Shaping a minibinder against an HNH endonuclease

How does a small helical protein hold a surface where greasy side chains, charges and exposed backbone lie side by side? Covering the hydrophobic parts is favorable, but a polar group that loses its water needs a new partner. That is the problem posed by this site on an HNH endonuclease from Alphaproteobacteria.

The target sequence, possibly one domain of the protein, is MDKADMNVLERVKALITRLTPEPICDDCVTEKLGLSIRQHANHKTRELAGSHGFERRLDMCSICGATKKVIRHR

Our 85-residue starting binder is MSLYGLFLLAALAAVRRNAGRKGADAMLRVVLRVQRDVWRRAEREHPPAEVERDRKLASKFIMSLFPLKSVREVIEIIEEALRRA

Here is the predicted structure of the unmutated complex.
């Protein structure tokens, strides 16, 4: 994982952690952080879901209100 | 009043209730909890097209609260949005 990719992951982690415990979907992560495509947010949230304290599941996104895959920090 | 307007009223009431008890970082989360409650109720009681339209407006409003705003700024932003709603 290169430095630019680590910086995106750190930004995604920081955003999700700031919203604890509220879940956020990949599209809203992409929009808020200005990421280039949804696939990058998706990769980062899946990677974070392997970490203790992060959970990925179907739920209502706290930002857009749509029911989709979301991530939250416990 | 529109569902978006109802959301803004509920958010303003909730932020005002919490203003003396919570700092600025908590106010965004207060607004997010109000949104969840409003749309869960609205999905049961209103046509899907109406809910989707007003949920999109609320989503755009919530994005305007980034980066973190002071409690006073959050109140002012909601009040202005209500005047325009």
């Amino acid at each position: 994982m290169d430095k630019a990719d680590m910086n995106v992951l750190e930004r995604v982690k920081a955003l999700i952690t700031r919203l604890t415990p509220e879940p956020i979907c990949d599209d809203c992560v992409t929009e808020k952080l200005g990421l280039s495509i949804r696939q990058h947010a998706n990769h980062k949230t899946r990677e974070l879901a392997g970490s203790h304290g992060f959970e990925r599941r179907l739920d209502m996104c706290s930002i857009c209100g749509a029911t989709k895959k979301v991530i939250r920090h416990r | 009043m529109s569902l978006y307007g109802l959301f803004l009223l509920a958010a303003l009431a909730a932020v005002r209730r919490n203003a003396g008890r919570k700092g600025a970082d908590a106010m965004l989360r207060v607004v997010l909890r109000v949104q969840r409650d409003v749309w869960r109720r609205a999905e049961r009681e209103h046509p899907p097209a109406e809910v989707e339209r007003d949920r999109k407006l609320a989503s755009k409003f919530i994005m305007s609260l980034f980066p973190l705003k002071s409690v006073r700024e959050v109140i002012e932003i909601i009040e202005e949005a209500l005047r325009r709603a």

The binder sets its second and third helices against the target's helices, loops and short stretches of strand. Every structure and outcome here is a computed prediction, with nothing measured in a laboratory.

1. Binder R55, in helix 3, rests against target C64 and G65. If the binder carries R55M, does predicted binding get stronger? No, it weakens sharply, and no reliable bound arrangement emerges. Methionine is long and flexible but uncharged, which suggests that the charged, hydrogen-bonding tip matters here.

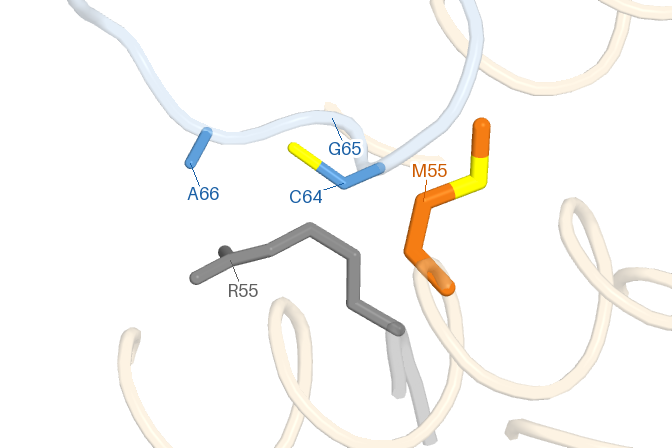
R55M, overlaid on the earlier design's pose, with the old side chain gray, the new one orange and target C64, G65 and A66 blue. Throughout, dashed lines are the polar contacts of just the one model drawn; the discussion ignores those that don't recur across predictions.

2. In helix 2, binder R36 forms a salt bridge with target D59, lies against target M60 and hydrogen-bonds to its backbone. Is R36K likely to strengthen binding? No, it is predicted to be about neutral, so R36 stays. Lysine still touches M60 and pairs with target E22 instead, one salt bridge perhaps compensating for another.

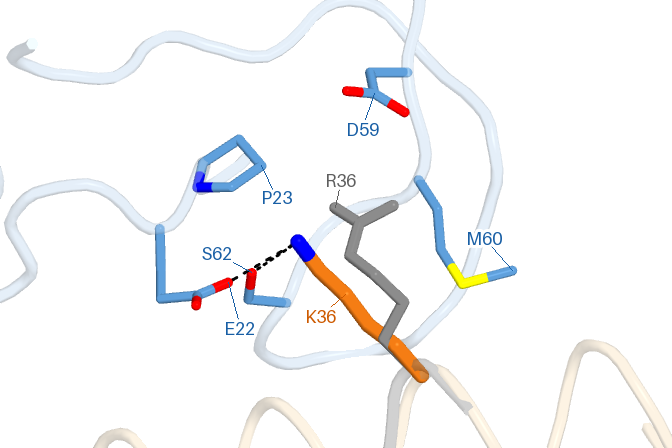
R36K beside target E22, D59 and M60.

3. Binder R33, also in helix 2, makes a salt bridge with target E22. Following R33H, how does the binder compare with the best design so far? It is predicted to bind worse, and its placement becomes uncertain. Histidine is shorter and mostly neutral, so the design as it stands may miss that charge pairing.

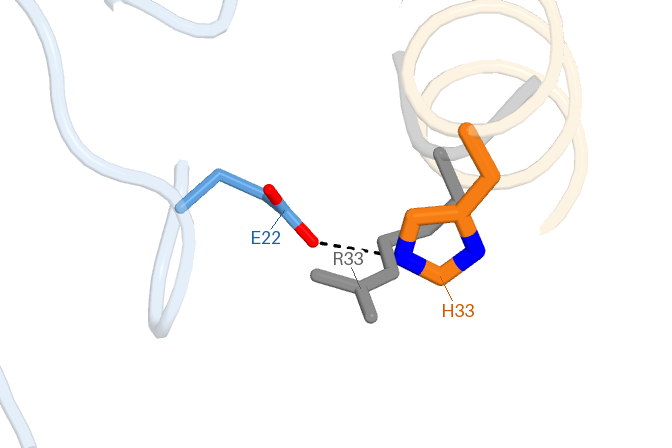
R33H beside target E22.

4. R36G removes the binder side chain that reaches target D59 and M60. How does this variant fare? It fares worse in the prediction, with no dependable docking. Unlike lysine, glycine offers neither charge nor packing surface, and it may also loosen the helix.

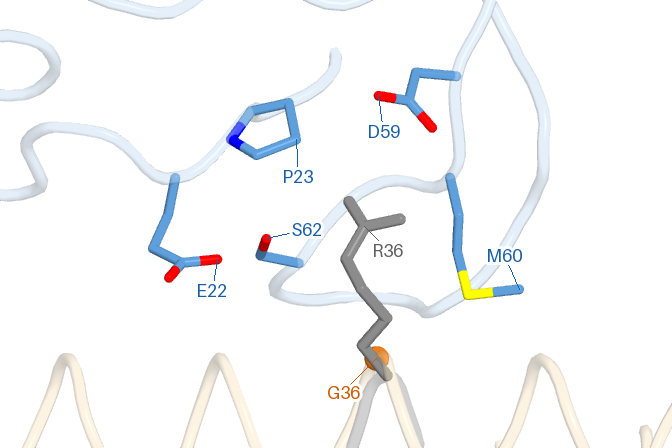
R36G near target E22, D59 and M60.

5. Binder I62, in helix 3, sits against target I63. Would I62R make binding stronger? No, it is expected to weaken it, and the complex is left ill-defined. A long, charged arginine is probably a poor substitute where one hydrophobic side chain meets another.

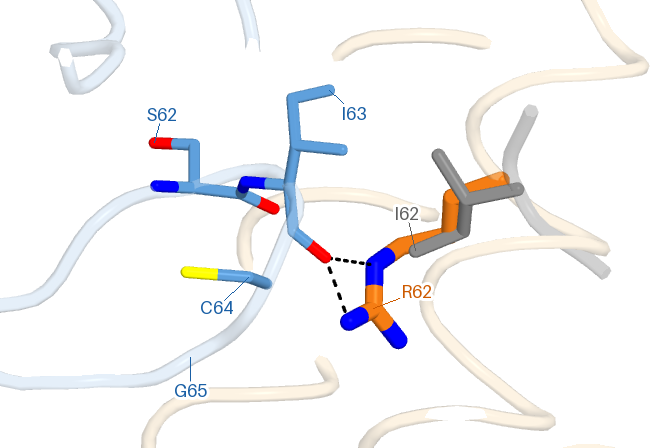
I62R near target S62, I63, C64 and G65.

6. Binder L32, in helix 2, nestles among target E22, S62 and I63. Is L32K likely to strengthen binding? No, predicted binding falls steeply, with no trustworthy placement. Although E22 offers an opposite charge, the cost of partly burying lysine and losing leucine's packing plausibly outweighs it.

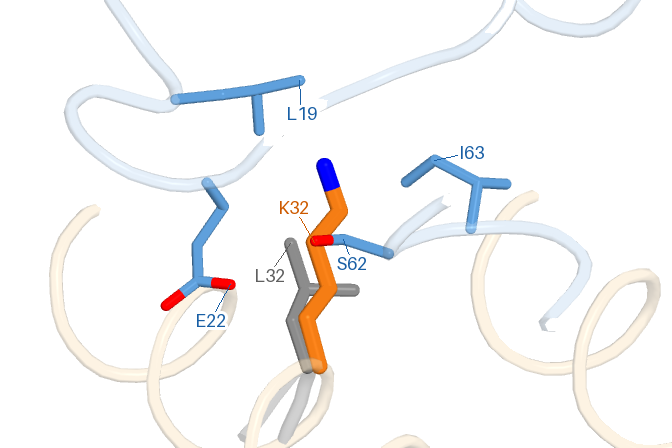
L32K overlaid on the earlier pose, with target L19, E22, S62 and I63.

7. Binder K22 lies in a loop and has no lasting contact with the target. Following K22G, how does the binder compare? It is predicted to bind better, and we carry the mutation forward. Glycine makes no steady contact either, but binder F66 now reaches target L19, and the backbones of binder M63 and F66 hydrogen-bond to target K32. A more permissive loop may let the helices settle differently.

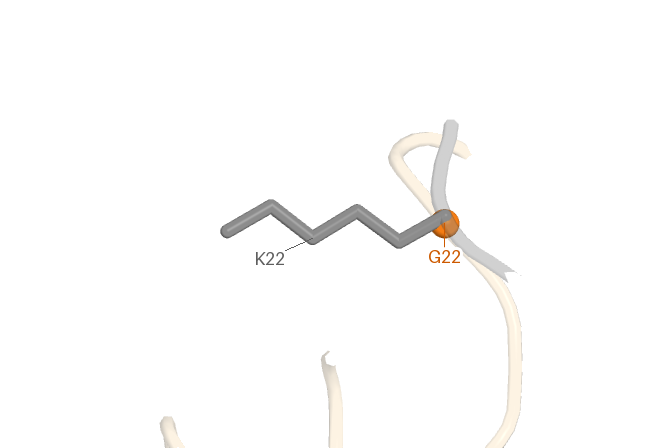
K22G, with no target residue near enough to draw.

8. R36H puts a ring in place of the binder arginine that engages target D59 and M60. How does it fare against the best design so far? Worse, by prediction, and without a clear binding mode. Taken with lysine and glycine, histidine suggests that this position needs both reach and a dependable positive charge.

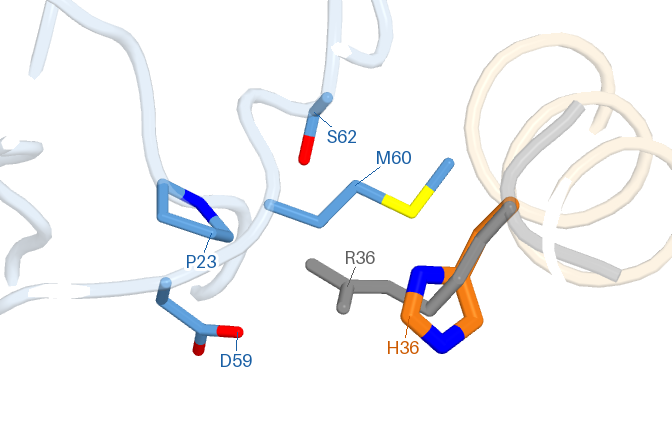
R36H near target P23, D59, M60 and S62.

9. Binder R33 both leans on target E22 and pairs with its charge. If the binder carries R33S, does binding get stronger? No, modelled binding weakens, and the binder cannot be placed with confidence. As with histidine, losing the salt bridge seems costly in this version of the interface.

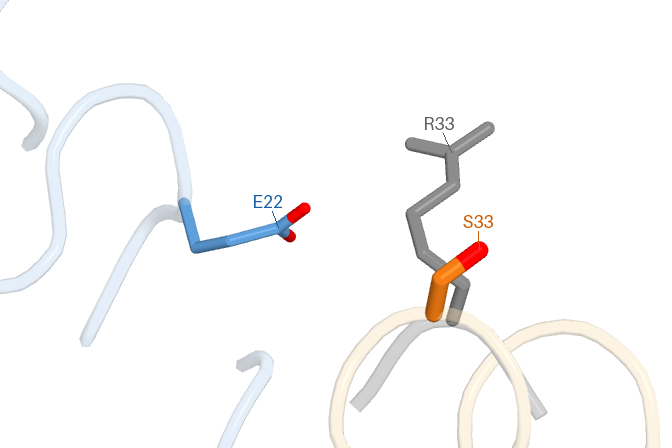
R33S beside target E22.

10. Binder E43, in helix 2, only grazes target M60 and G65. Is E43S likely to strengthen binding? No, the prediction is about unchanged, and E43 stays. Serine has no persistent contact. Binder R36 gains packing with target S62, and binder R55 with target A66, while binder R40 loses its salt bridge to target D59 and binder M63 its hydrogen bond to target K32. These shifts may cancel.

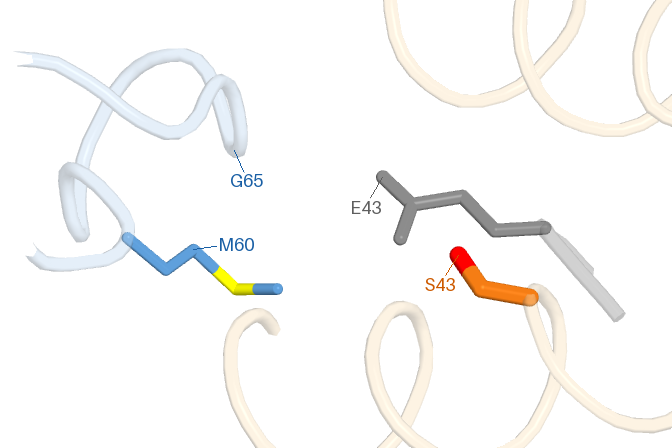
E43S near target M60 and G65.

11. Binder R55 still lies along target C64 and G65. Following R55K, how does the binder compare with the best design so far? It is predicted to bind far better, so we keep K55. Lysine touches G65 and hydrogen-bonds to its backbone, probably because its compact tip fits where arginine's broad one does not. Elsewhere, binder L28 and R29 reach target L19, and binder R36 reaches target P23. Binder L32 and F66 let go of target I63, and binder M63 loses its hydrogen bond to target K32.

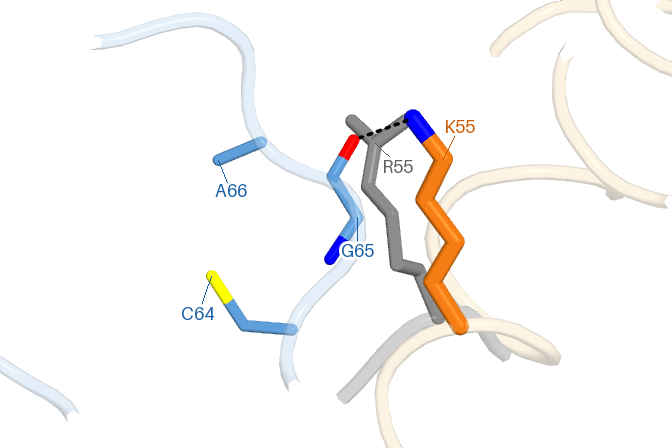
R55K beside target C64, G65 and A66.

12. Binder L32 now contacts target L19, E22 and S62. How does the L32S variant fare? Far worse, according to the prediction. Serine retains only E22, and binder R36 also loses target S62. Binder M63 regains its bond to target K32 and binder F66 meets target L15, but these apparently cannot replace leucine's hydrophobic bulk.

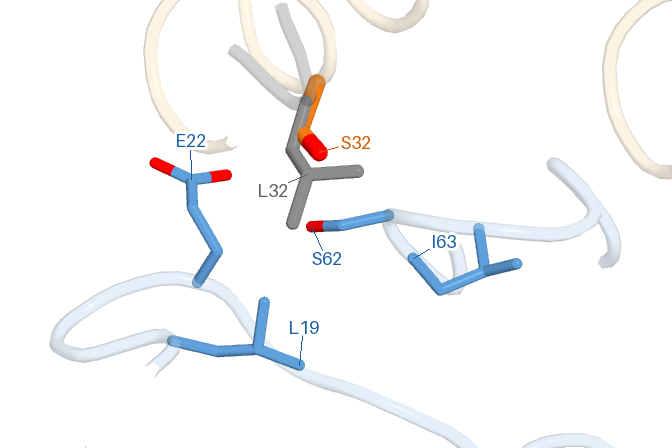
L32S among target L19, E22, S62 and I63.

13. With G22 and K55 in the binder, and its L32 against target L19, E22 and S62, would L32K strengthen binding? No, predicted binding again weakens greatly, leaving no convincing complex. Lysine has the size that serine lacks, so size alone seems insufficient.

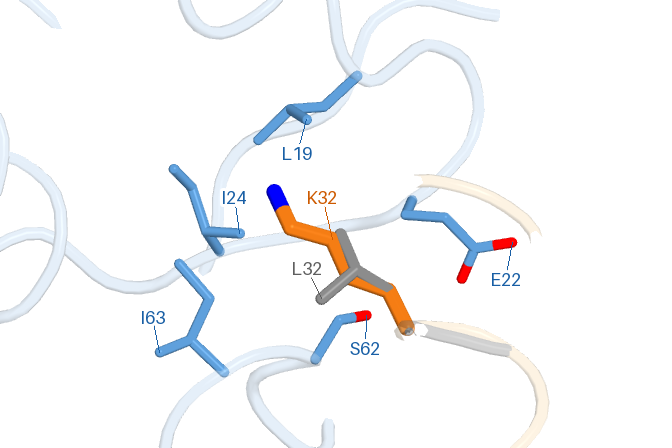
L32K overlaid on the earlier pose, with target L19, E22, I24, S62 and I63.

14. Binder K55 touches target G65 and bonds to its backbone. Is K55Y likely to strengthen binding? No, it is predicted to weaken it severely, and no secure placement is found. Tyrosine can donate a hydrogen bond, but from a rigid, neutral ring. This spot appears to prefer a slender, positively charged donor.

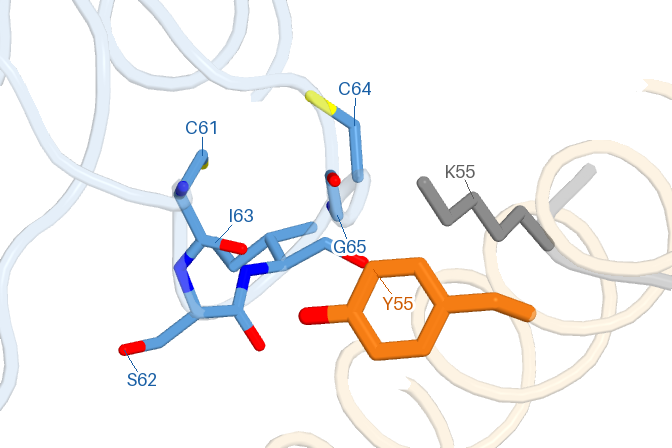
K55Y overlaid on the earlier pose, with target C61 through G65.

15. Binder S59, in helix 3, sits against target C64. Following S59M, how does the binder compare? Its computed binding is far worse, and its position on the target is unresolved. The helix may pass too close to the target's loop to admit methionine.

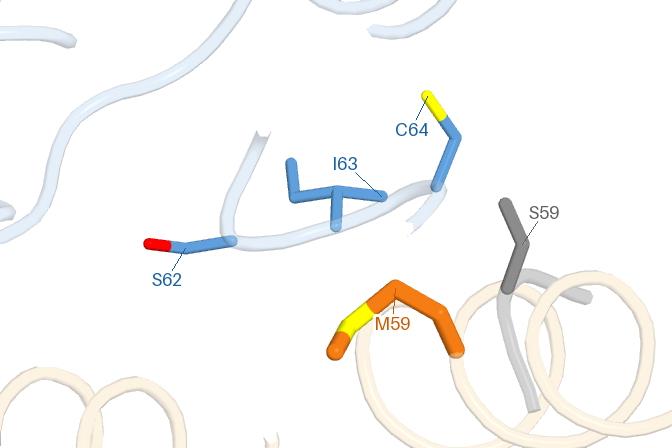
S59M overlaid on the earlier pose, with target S62, I63 and C64.

16. Binder R33 retains its packing and salt bridge with target E22. How does R33S fare against the best design so far? It fares better in the prediction and is carried forward. Serine merely brushes E22, while binder F66 regains target I63 and makes a backbone hydrogen bond to target R18. Only R55K separates this background from that of trial 9, so perhaps the hold from K55 makes the salt bridge dispensable and a small residue lets the binder settle.

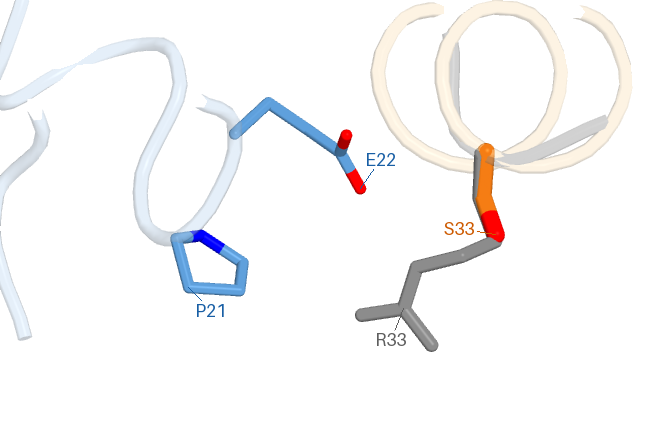
R33S beside target P21 and E22.

17. Binder Q35, in helix 2, hydrogen-bonds to the backbone of target S62 and I63. If the binder carries Q35N, does binding get stronger? Yes, it is predicted to, and we keep N35. Asparagine bonds to the same partners, so the contacts do not explain the gain. Its shorter chain may have less freedom to lose on binding.

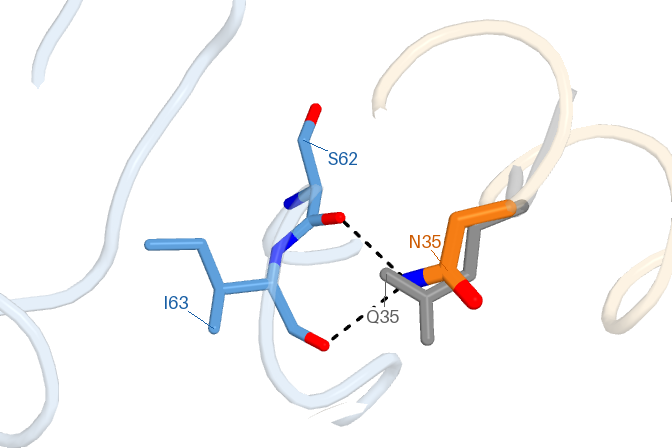
Q35N beside target S62 and I63.

18. Binder L32 now touches target L19, E22, S62 and I63. Is L32N likely to strengthen binding? No, the prediction is weaker. Asparagine keeps E22 and S62 and hydrogen-bonds to the latter, but loses L19 and I63. Binder F66 loses both of those too, and trades its bond to target R18 for packing, while binder R36 gains a salt bridge with target E22. The new polar contacts seem not to repay the lost hydrophobic ones.

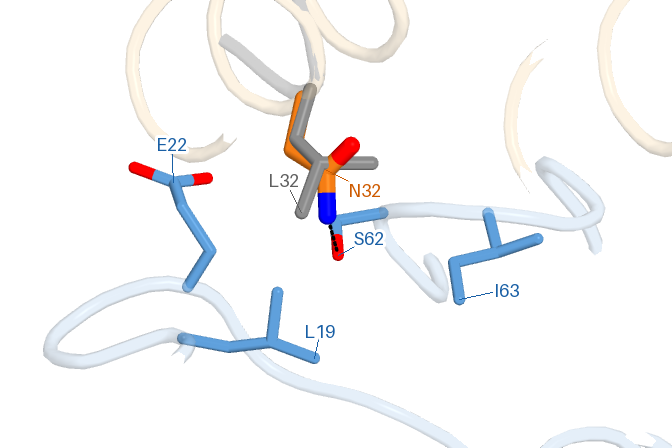
L32N among target L19, E22, S62 and I63.

19. Binder L68 occupies a loop with no sustained target contact. Following L68F, how does the binder compare? It is predicted to bind comparably, so L68 stays. Phenylalanine likewise finds no steady partner, which may be why it matters little, although binder F66 loses its bond to target R18 and its contact with target I63.

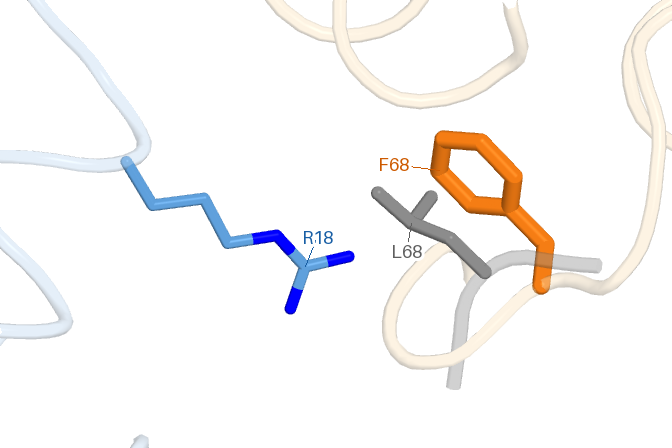
L68F near target R18.

The best design overall comes from trial 17. It carries K22G, R33S, Q35N and R55K, has a confidently modelled interface, and is predicted to bind far better than the start. Its sequence is MSLYGLFLLAALAAVRRNAGRGGADAMLRVVLSVNRDVWRRAEREHPPAEVERDKKLASKFIMSLFPLKSVREVIEIIEEALRRA

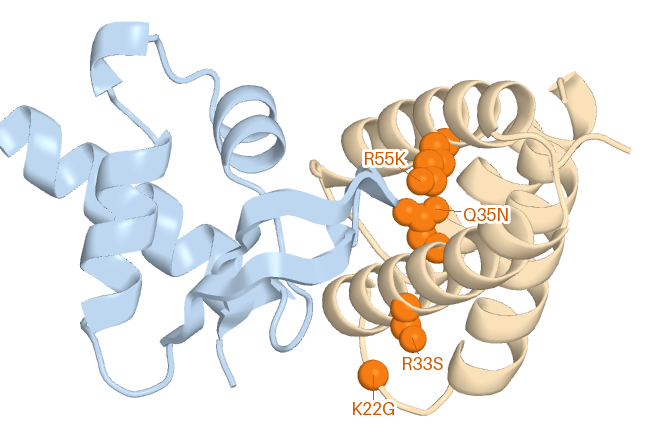
The whole final complex, with the target pale blue, the binder pale orange and side chains that differ from the start as orange spheres.

What, then, does this target want? The predictions favor hydrophobic cover for target L19 and I63, supplied by binder L28, L32, I62, M63 and F66, with leucine at 32 outperforming every polar replacement tried. They also favor well-fitted donors for the target's exposed backbone: binder N35 for target S62 and I63, and binder K55 for target G65. Binder position 36 does best with a long, positive side chain. In the final model, binder R36 and R40 pair with target D59 and join binder W39 around target M60, while binder D25 and R29 engage target R18.

The predictions favor glycine in the binder's loop at 22, and serine at 33 only once K55 is present. They argue against charge at binder positions 32 and 62, bulk at 59, and neutral replacements at 36 and 55. Because one mutation can hurt or help depending on what accompanies it, a salt bridge is best judged by its predicted effect on the whole interface.